# A nanobody against an AlpA family regulator

A glutamate stands out from one helix of the target, a negative charge beside a patch of mostly nonpolar side chains. The target is an AlpA family transcriptional regulator from Pseudomonadota, possibly a single domain of it, and the binder is a 117-residue nanobody.

Target sequence: MIEDRYIRIKELAVMLSIGKSTIYRLVQENKFPKQIKLTERTAVWRLSVINAWVTEKENIQTVRNPQL

Starting nanobody: EVQLVESGGGLVQPGGSLRLSCVGSGRILRNGIAGWYRQAPGQEPEFLARIFFLNNTHYADSVKGRFTISRDLAKSTVYLQMDYLKPEDTAVYYCNALDVEQFPFAWGQGTQVTVSS

This is the structural model for those sequences.
């Protein structure tokens, strides 16, 4: 079962195998979902939002002719 | 350039099992996000499973408890174990792989799975 949960920047960087600064740069460039600021020092993302973003980037609306 | 090749499809009776493999060149299956989709004729593609780094996984409700995605980093291979197969699972199965910074990366050519008596 997928349980929605908050993911902090450290875990997200590990999960995506990229650096924290890269994540923030992608957010600033509007290439990654914006964080939710729970406090001045606590930024999180929802797991459901991360999965939706991955699905969107997979460009899967028409798989009958997948790109090679 | 990255290429993905699916294998392990075939004909199986209802209730049976199959293990699909997705083999990739380069680093994409070692460092990237990998997933499985399927498409039956005349239908939209259906998401099945996704695996993130350190084996964080995500499944569609339609296959939870029956399908398991896994990764073997040494072999640059991603698997989809499919148990308790039903005729409704009949489709072409595709793997994909994505790097977070470079999109799109790769899709495989597909492997046919047919579940029939």
């Amino acid at each position: 079962m997928i349980e929605d949960r908050y993911i902090r920047i450290k875990e997200l960087a590990v999960m995506l195998s990229i650096g924290k600064s890269t994540i923030y740069r992608l957010v600033q460039e509007n290439k990654f979902p914006k964080q939710i600021k729970l406090t001045e020092r606590t930024a999180v993302w929802r797991l459901s939002v991360i999965n939706a973003w991955v699905t969107e980037k997979e460009n899967i609306q028409t798989v009958r002719n997948p790109q090679l | 350039e990255v290429q993905l090749v699916e294998s392990g499809g075939g004909l199986v009776q209802p209730g049976g099992s199959l293990r699909l493999s997705c083999v990739g060149s380069g680093r994409i299956l070692r460092n990237g996000i990998a997933g499985w989709y399927r498409q039956a004729p005349g239908q939209e593609p259906e998401f099945l499973a996704r695996i993130f780094f350190l084996n964080n996984t995500h499944y569609a409700d339609s296959v939870k408890g029956r399908f398991t995605i896994s990764r073997d980093l040494a072999k640059s291979t991603v698997y989809l174990q499919m148990d308790y197969l039903k005729p409704e699972d009949t489709a072409v199965y595709y793997c994909n792989a994505l790097d977070v910074e470079q999109f799109p990366f790769a899709w495989g050519q597909g492997t046919q799975v047919t579940v029939s008596s």

All structures here are computed, and so is every verdict on whether a mutant binds better, worse or the same; nothing is measured. Numbering is sequential along each chain, not by an antibody scheme. Each mutant is built on and compared with the working design, the best so far. All mutations are in the nanobody.

## The face around the target's Val54 and Glu58

Asn31Asp with Phe52Asn gives a poorer predicted binder. In the starting design, CDR1's Asn31 only grazes the target's Leu16 and Ser17, while CDR2's Phe52 nestles among its Met15, Leu16, Ile50, Asn51 and Val54. The mutant cannot be placed reliably on the target. Losing a ring from that largely nonpolar pocket is the likelier cause, though the mutations are not separated.

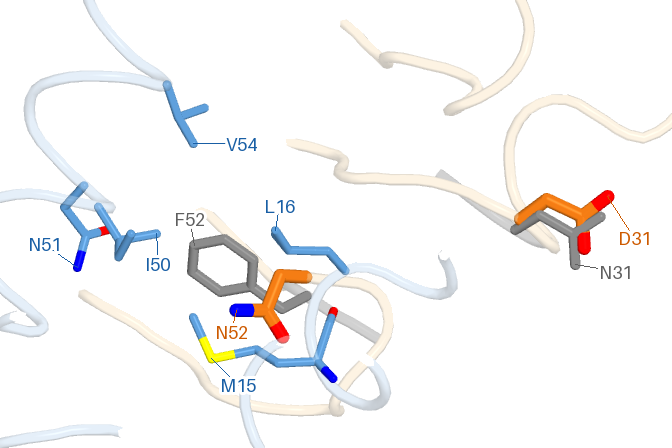
Phe52Asn and Asn31Asp laid onto the earlier design's pose near the target's Met15, Leu16, Ile50 and Val54, with old side chains gray, new ones orange and target residues blue. In every panel, a dashed line is a polar contact in that particular model; the text follows the consensus of the predictions, so the two can differ.

Arg50Met with Val100Phe is also a poorer predicted binder. Arg50 in CDR2 hydrogen-bonds to the target's Asn51 and Thr55, lies against Val54 and forms a salt bridge with Glu58. Val100 in CDR3 touches the target's Leu16, Ile18 and Trp53. Methionine lacks arginine's charge and phenylalanine needs more room than valine, so either could explain why no dependable complex emerges.

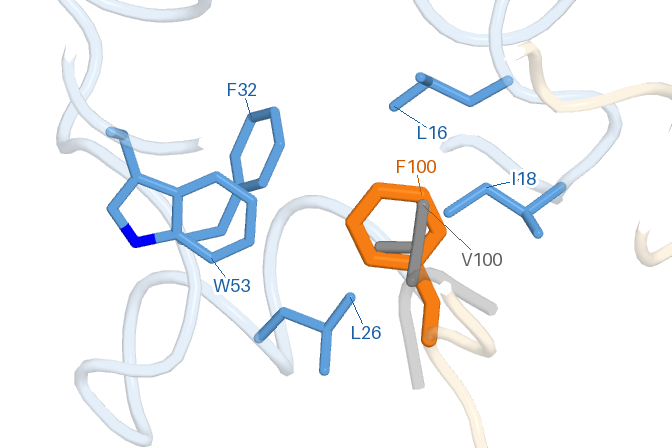
Val100Phe beside the target's Leu16, Ile18 and Trp53.

Combining Phe52His and Phe103Leu makes a poorer predicted binder, with an uncertain binding position. Histidine keeps a ring at position 52 but brings polar nitrogens to the pocket. Leucine replaces a CDR3 ring that rests on the target's Trp53 and Lys57. This mutant cannot apportion the loss between them.

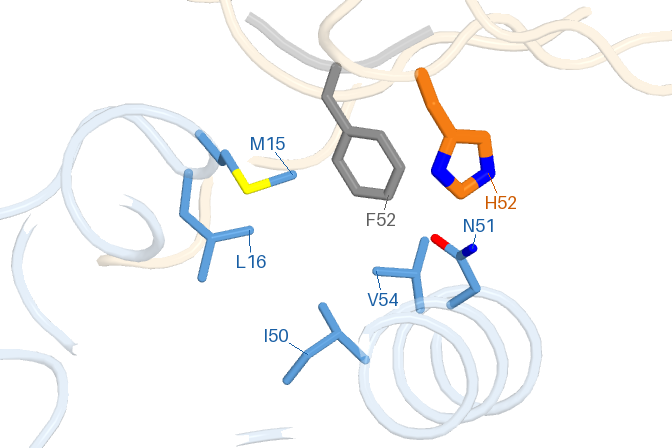
Phe52His among the target's Met15, Leu16, Ile50, Asn51 and Val54.

Arg50Gln alone is a poorer predicted binder, and its placement is unresolved. Glutamine can form hydrogen bonds, but it is shorter and neutral. Arginine's reach and its charge pairing with the target's Glu58 therefore seem to matter.

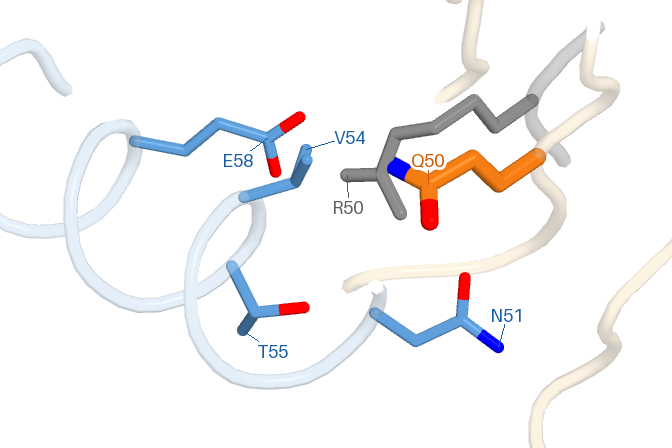
Arg50Gln near the target's Asn51, Val54, Thr55 and Glu58.

The double mutant Arg50Thr, Phe52Thr is a poorer predicted binder too. Two small side chains probably cannot replace both the salt bridge and the pocket-filling ring, and the model finds no convincing fit.

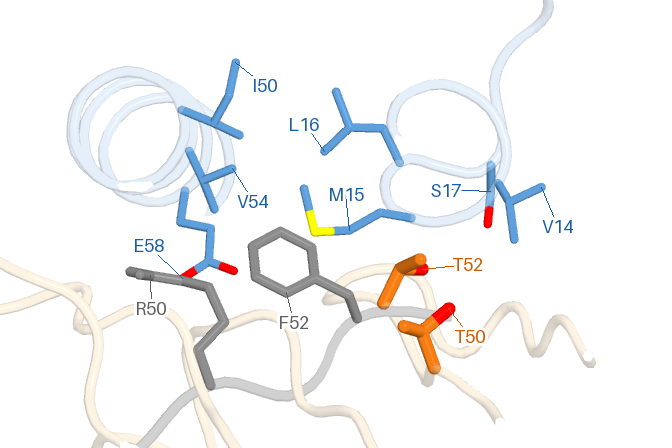
Phe52Thr and Arg50Thr facing the target's Met15, Leu16, Ile50, Val54 and Glu58.

Ile33Phe yields a poorer predicted binder. Ile33 in CDR1 sits against the target's Val54, and with phenylalanine there the complex is no longer well defined. A flat ring may suit this spot less than a compact, branched side chain.

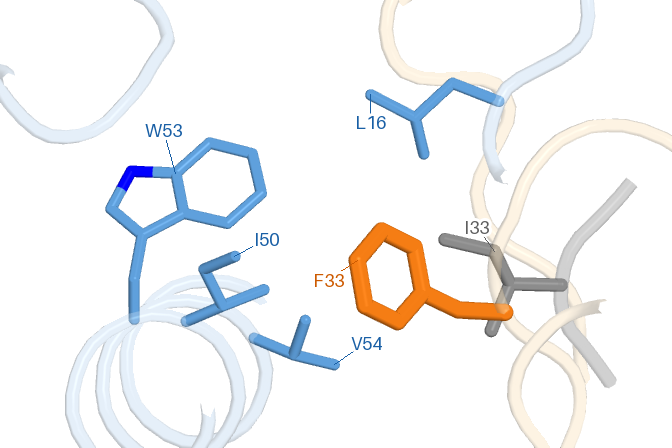
Ile33Phe beside the target's Leu16, Ile50, Trp53 and Val54.

With Asn96Arg and Pro104Val, both in CDR3, the nanobody is again a poorer predicted binder. Asn96 touches and hydrogen-bonds to the target's Glu58, while Pro104 makes no lasting contact. Arginine might seem a natural partner for glutamate, yet no trustworthy arrangement results. It may crowd a site that Arg50 already serves, or removing the proline may change the loop's shape. The working design is still the starting one.

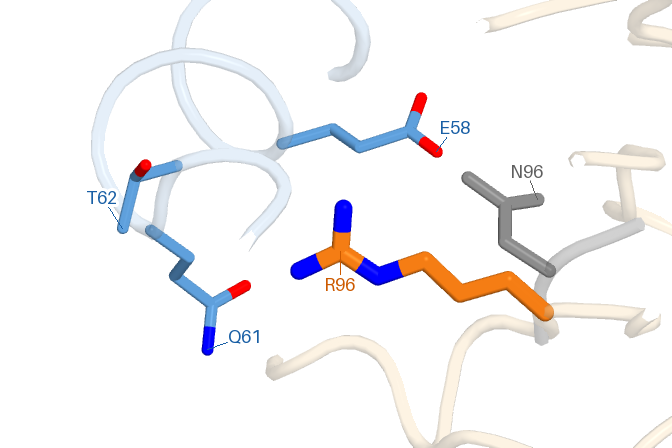
Asn96Arg near the target's Glu58, Gln61 and Thr62.

## CDR2 and the CDR3 residue at position 103

Leu54Asn is a better predicted binder and becomes the working design. This CDR2 leucine leans on the target's Val14, whereas asparagine contacts Met15. A smaller, polar residue may suit this part of the loop, although the contact shift alone does not explain the gain.

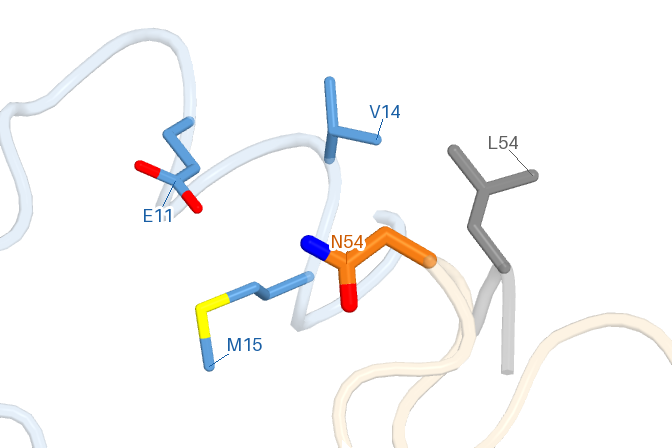
Leu54Asn beside the target's Glu11, Val14 and Met15.

Phe52Met with Phe103Tyr makes a far poorer predicted binder. In the working design, Phe52 occupies its usual pocket and Phe103 touches the target's Leu26 and Trp53. The mutant has no reliable placement. Flexible methionine may fill the pocket less well than a rigid ring, but tyrosine's added hydroxyl could also be responsible.

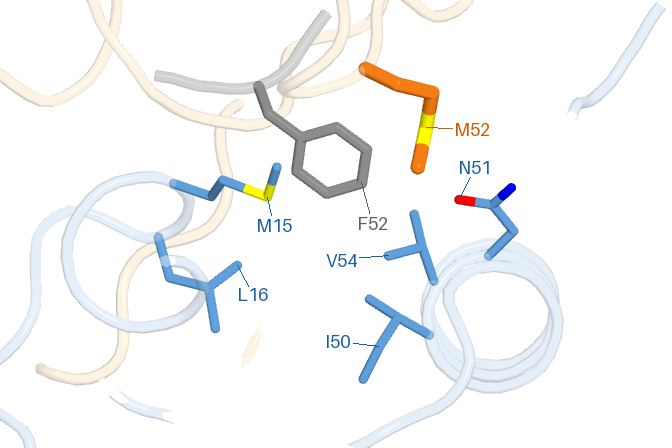
Phe52Met among the target's Met15, Leu16, Ile50, Asn51 and Val54.

Asn56Thr and His58Lys together give a better predicted binder, and both are carried forward. Asn56 only brushes the target's Arg5 and Leu47, while threonine settles against Leu47, plausibly helped by its methyl group. Lys58 keeps the histidine's contact with the target's Asn51. Elsewhere, the nanobody's Lys64 gains a salt bridge to the target's Glu3, and its Asn96 loses some close contact with Glu58. Neither mutation can be credited alone.

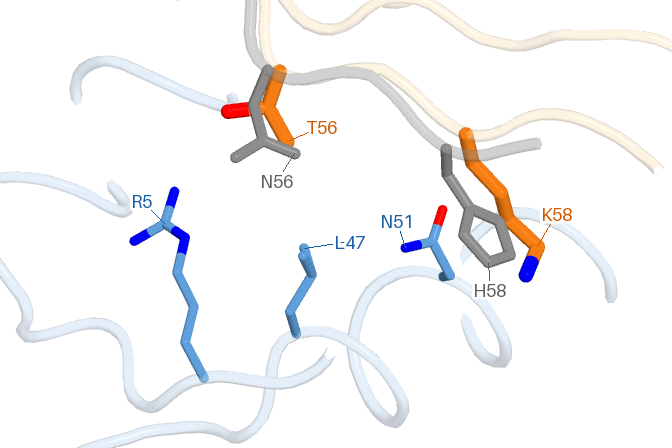
Asn56Thr and His58Lys beside the target's Arg5, Leu47 and Asn51.

The pair Phe53Ala and Phe103Leu is a better predicted binder and becomes the working design. Alanine gives up the ring's contacts with the target's Val14 and Ser17 but retains the backbone-to-backbone hydrogen bond to Met15, which needs no particular side chain. Leu103 has no persistent contact where phenylalanine met the target's Trp53 and Lys57, and the nanobody's Phe105 now reaches the target's Val54. Shedding bulk may let the loops settle differently.

Phe103Leu was also in the unsuccessful Phe52His mutant. Its tolerance here points toward the histidine as that mutant's problem, though the backgrounds differ.

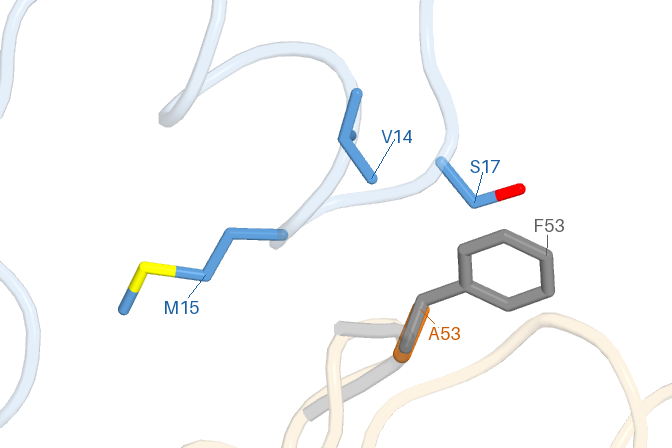
Phe53Ala beside the target's Val14, Met15 and Ser17.

## Around the target's Ser17 and Ile18

Glu101Ala is neither a better nor a poorer predicted binder, so the working design keeps its glutamate. This CDR3 residue lies against the target's Ile18, which alanine only skims. Neither that contact nor the charge appears to contribute much.

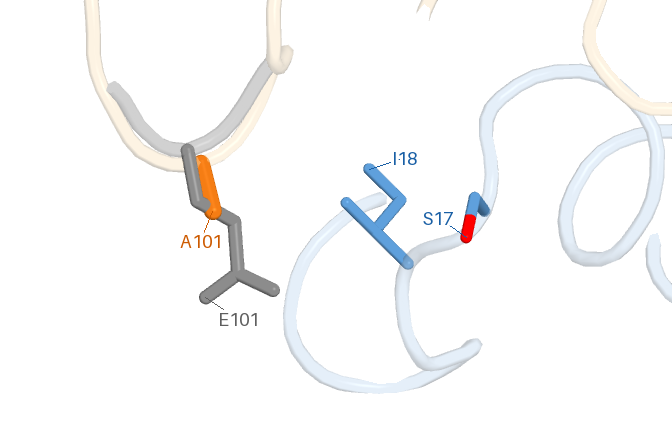
Glu101Ala near the target's Ser17 and Ile18.

Asn31Val with Ile33Tyr is a poorer predicted binder. Val31 preserves a backbone hydrogen bond to the target's Ser17, and Tyr33 keeps the contact with Val54 while adding a hydrogen bond to Glu58. The nanobody's Glu101 gains a hydrogen bond to the target's Thr22, and its Pro104 and Phe105 reach Gln61. However, framework residues Tyr37 and Pro45 lose the target's Ile60, and Phe52 loses the target's Asn51. The larger ring may shift the nanobody at a cost that the new bonds do not repay, though Val31 could contribute.

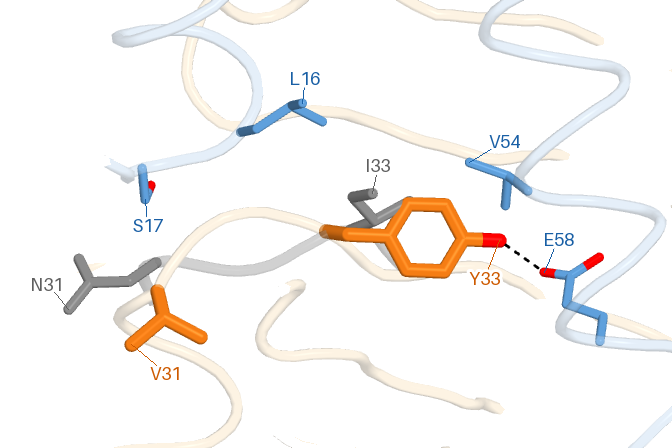
Ile33Tyr and Asn31Val near the target's Leu16, Ser17, Val54 and Glu58.

Ile33Leu plus Ala53Ser also produces a poorer predicted binder. Leucine still touches the target's Val54, and serine keeps the backbone bond to Met15 while adding a hydrogen bond to Ser17. Meanwhile, the nanobody's Asn54 loses a contact it has in the working design with the target's Val14, and framework Trp107 loses the target's Ile60. Every mutant replacing Ile33 fares worse, suggesting that its exact shape matters, but only Ile33Phe tests that alone.

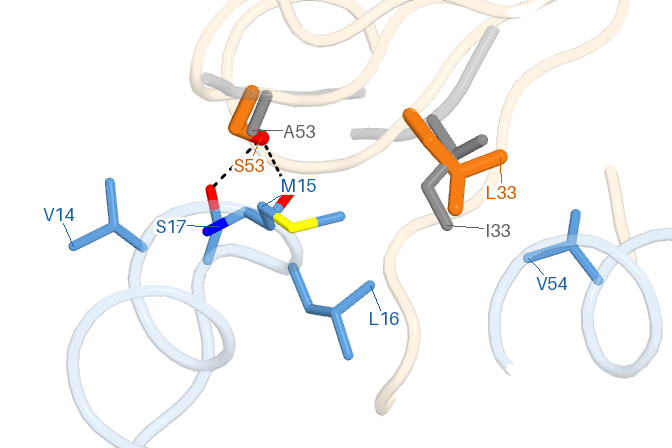
Ala53Ser and Ile33Leu near the target's Val14, Met15, Ser17 and Val54.

## Along the helix bearing the target's Glu58

Phe105Ile is about as good a predicted binder as the working design and is not adopted. The CDR3 phenylalanine spans the target's Val54, Lys57 and Glu58, while isoleucine reaches only Glu58. The ring's wider coverage seems dispensable.

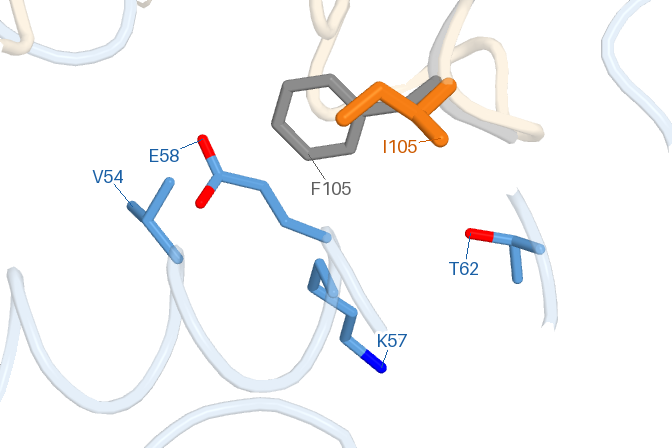
Phe105Ile beside the target's Val54, Lys57 and Glu58.

Arg50Ser is a far poorer predicted binder, with no credible placement. In the working design, arginine hydrogen-bonds to the target's Thr55 and to both the backbone and side chain of Asn51, rests on Val54 and pairs with Glu58. Serine is short and uncharged, so it presumably cannot maintain this network.

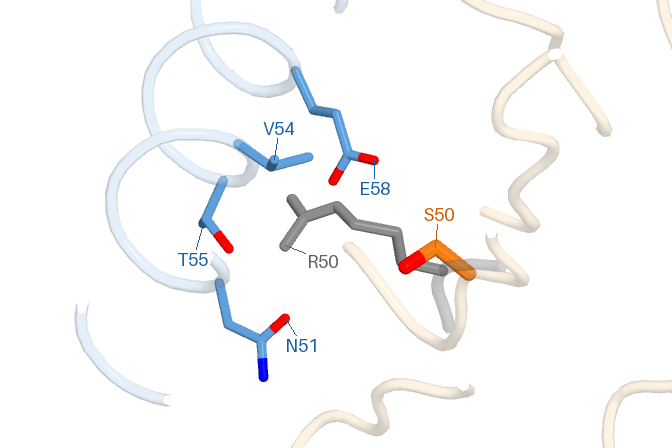
Arg50Ser facing the target's Asn51, Val54, Thr55 and Glu58.

## The whole interface

The best design carries Phe53Ala, Leu54Asn, Asn56Thr, His58Lys and Phe103Leu. It is a far better predicted binder than the start, and its interface is modelled with confidence.

Final nanobody: EVQLVESGGGLVQPGGSLRLSCVGSGRILRNGIAGWYRQAPGQEPEFLARIFANNTTKYADSVKGRFTISRDLAKSTVYLQMDYLKPEDTAVYYCNALDVEQLPFAWGQGTQVTVSS

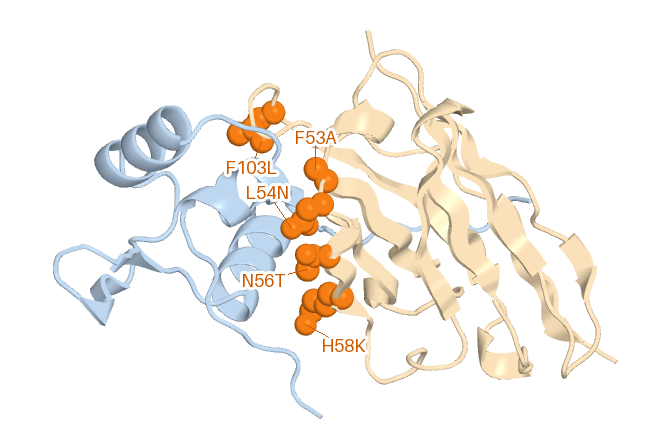
The whole final complex, with the target pale blue, the nanobody pale orange and side chains that differ from the start as orange spheres.

The predictions favor arginine at nanobody position 50, linking the target's Asn51, Thr55 and Glu58, with the nanobody's Tyr37 and Asn96 also hydrogen-bonding to that glutamate. They favor phenylalanine at 52 in the pocket lined by the target's Met15, Leu16, Ile50 and Val54, although every replacement there came with a second mutation. Isoleucine at 33 suits the target's Val54, and the retained valine at 100 covers its Leu16 and Ile18.

Around this core, the favored nanobody has alanine at 53, its backbone bonded to the target's Met15, and asparagine at 54. Threonine at 56 touches the target's Leu47 and hydrogen-bonds to Arg5, and lysine at 58 meets the target's Asn51. Nanobody positions 101 and 105 tolerate smaller side chains, and 103 need not be aromatic. The predictions argue against shortening or neutralizing the nanobody's Arg50, replacing its Phe52, putting a ring at 33, or accepting a new hydrogen bond at the expense of existing packing.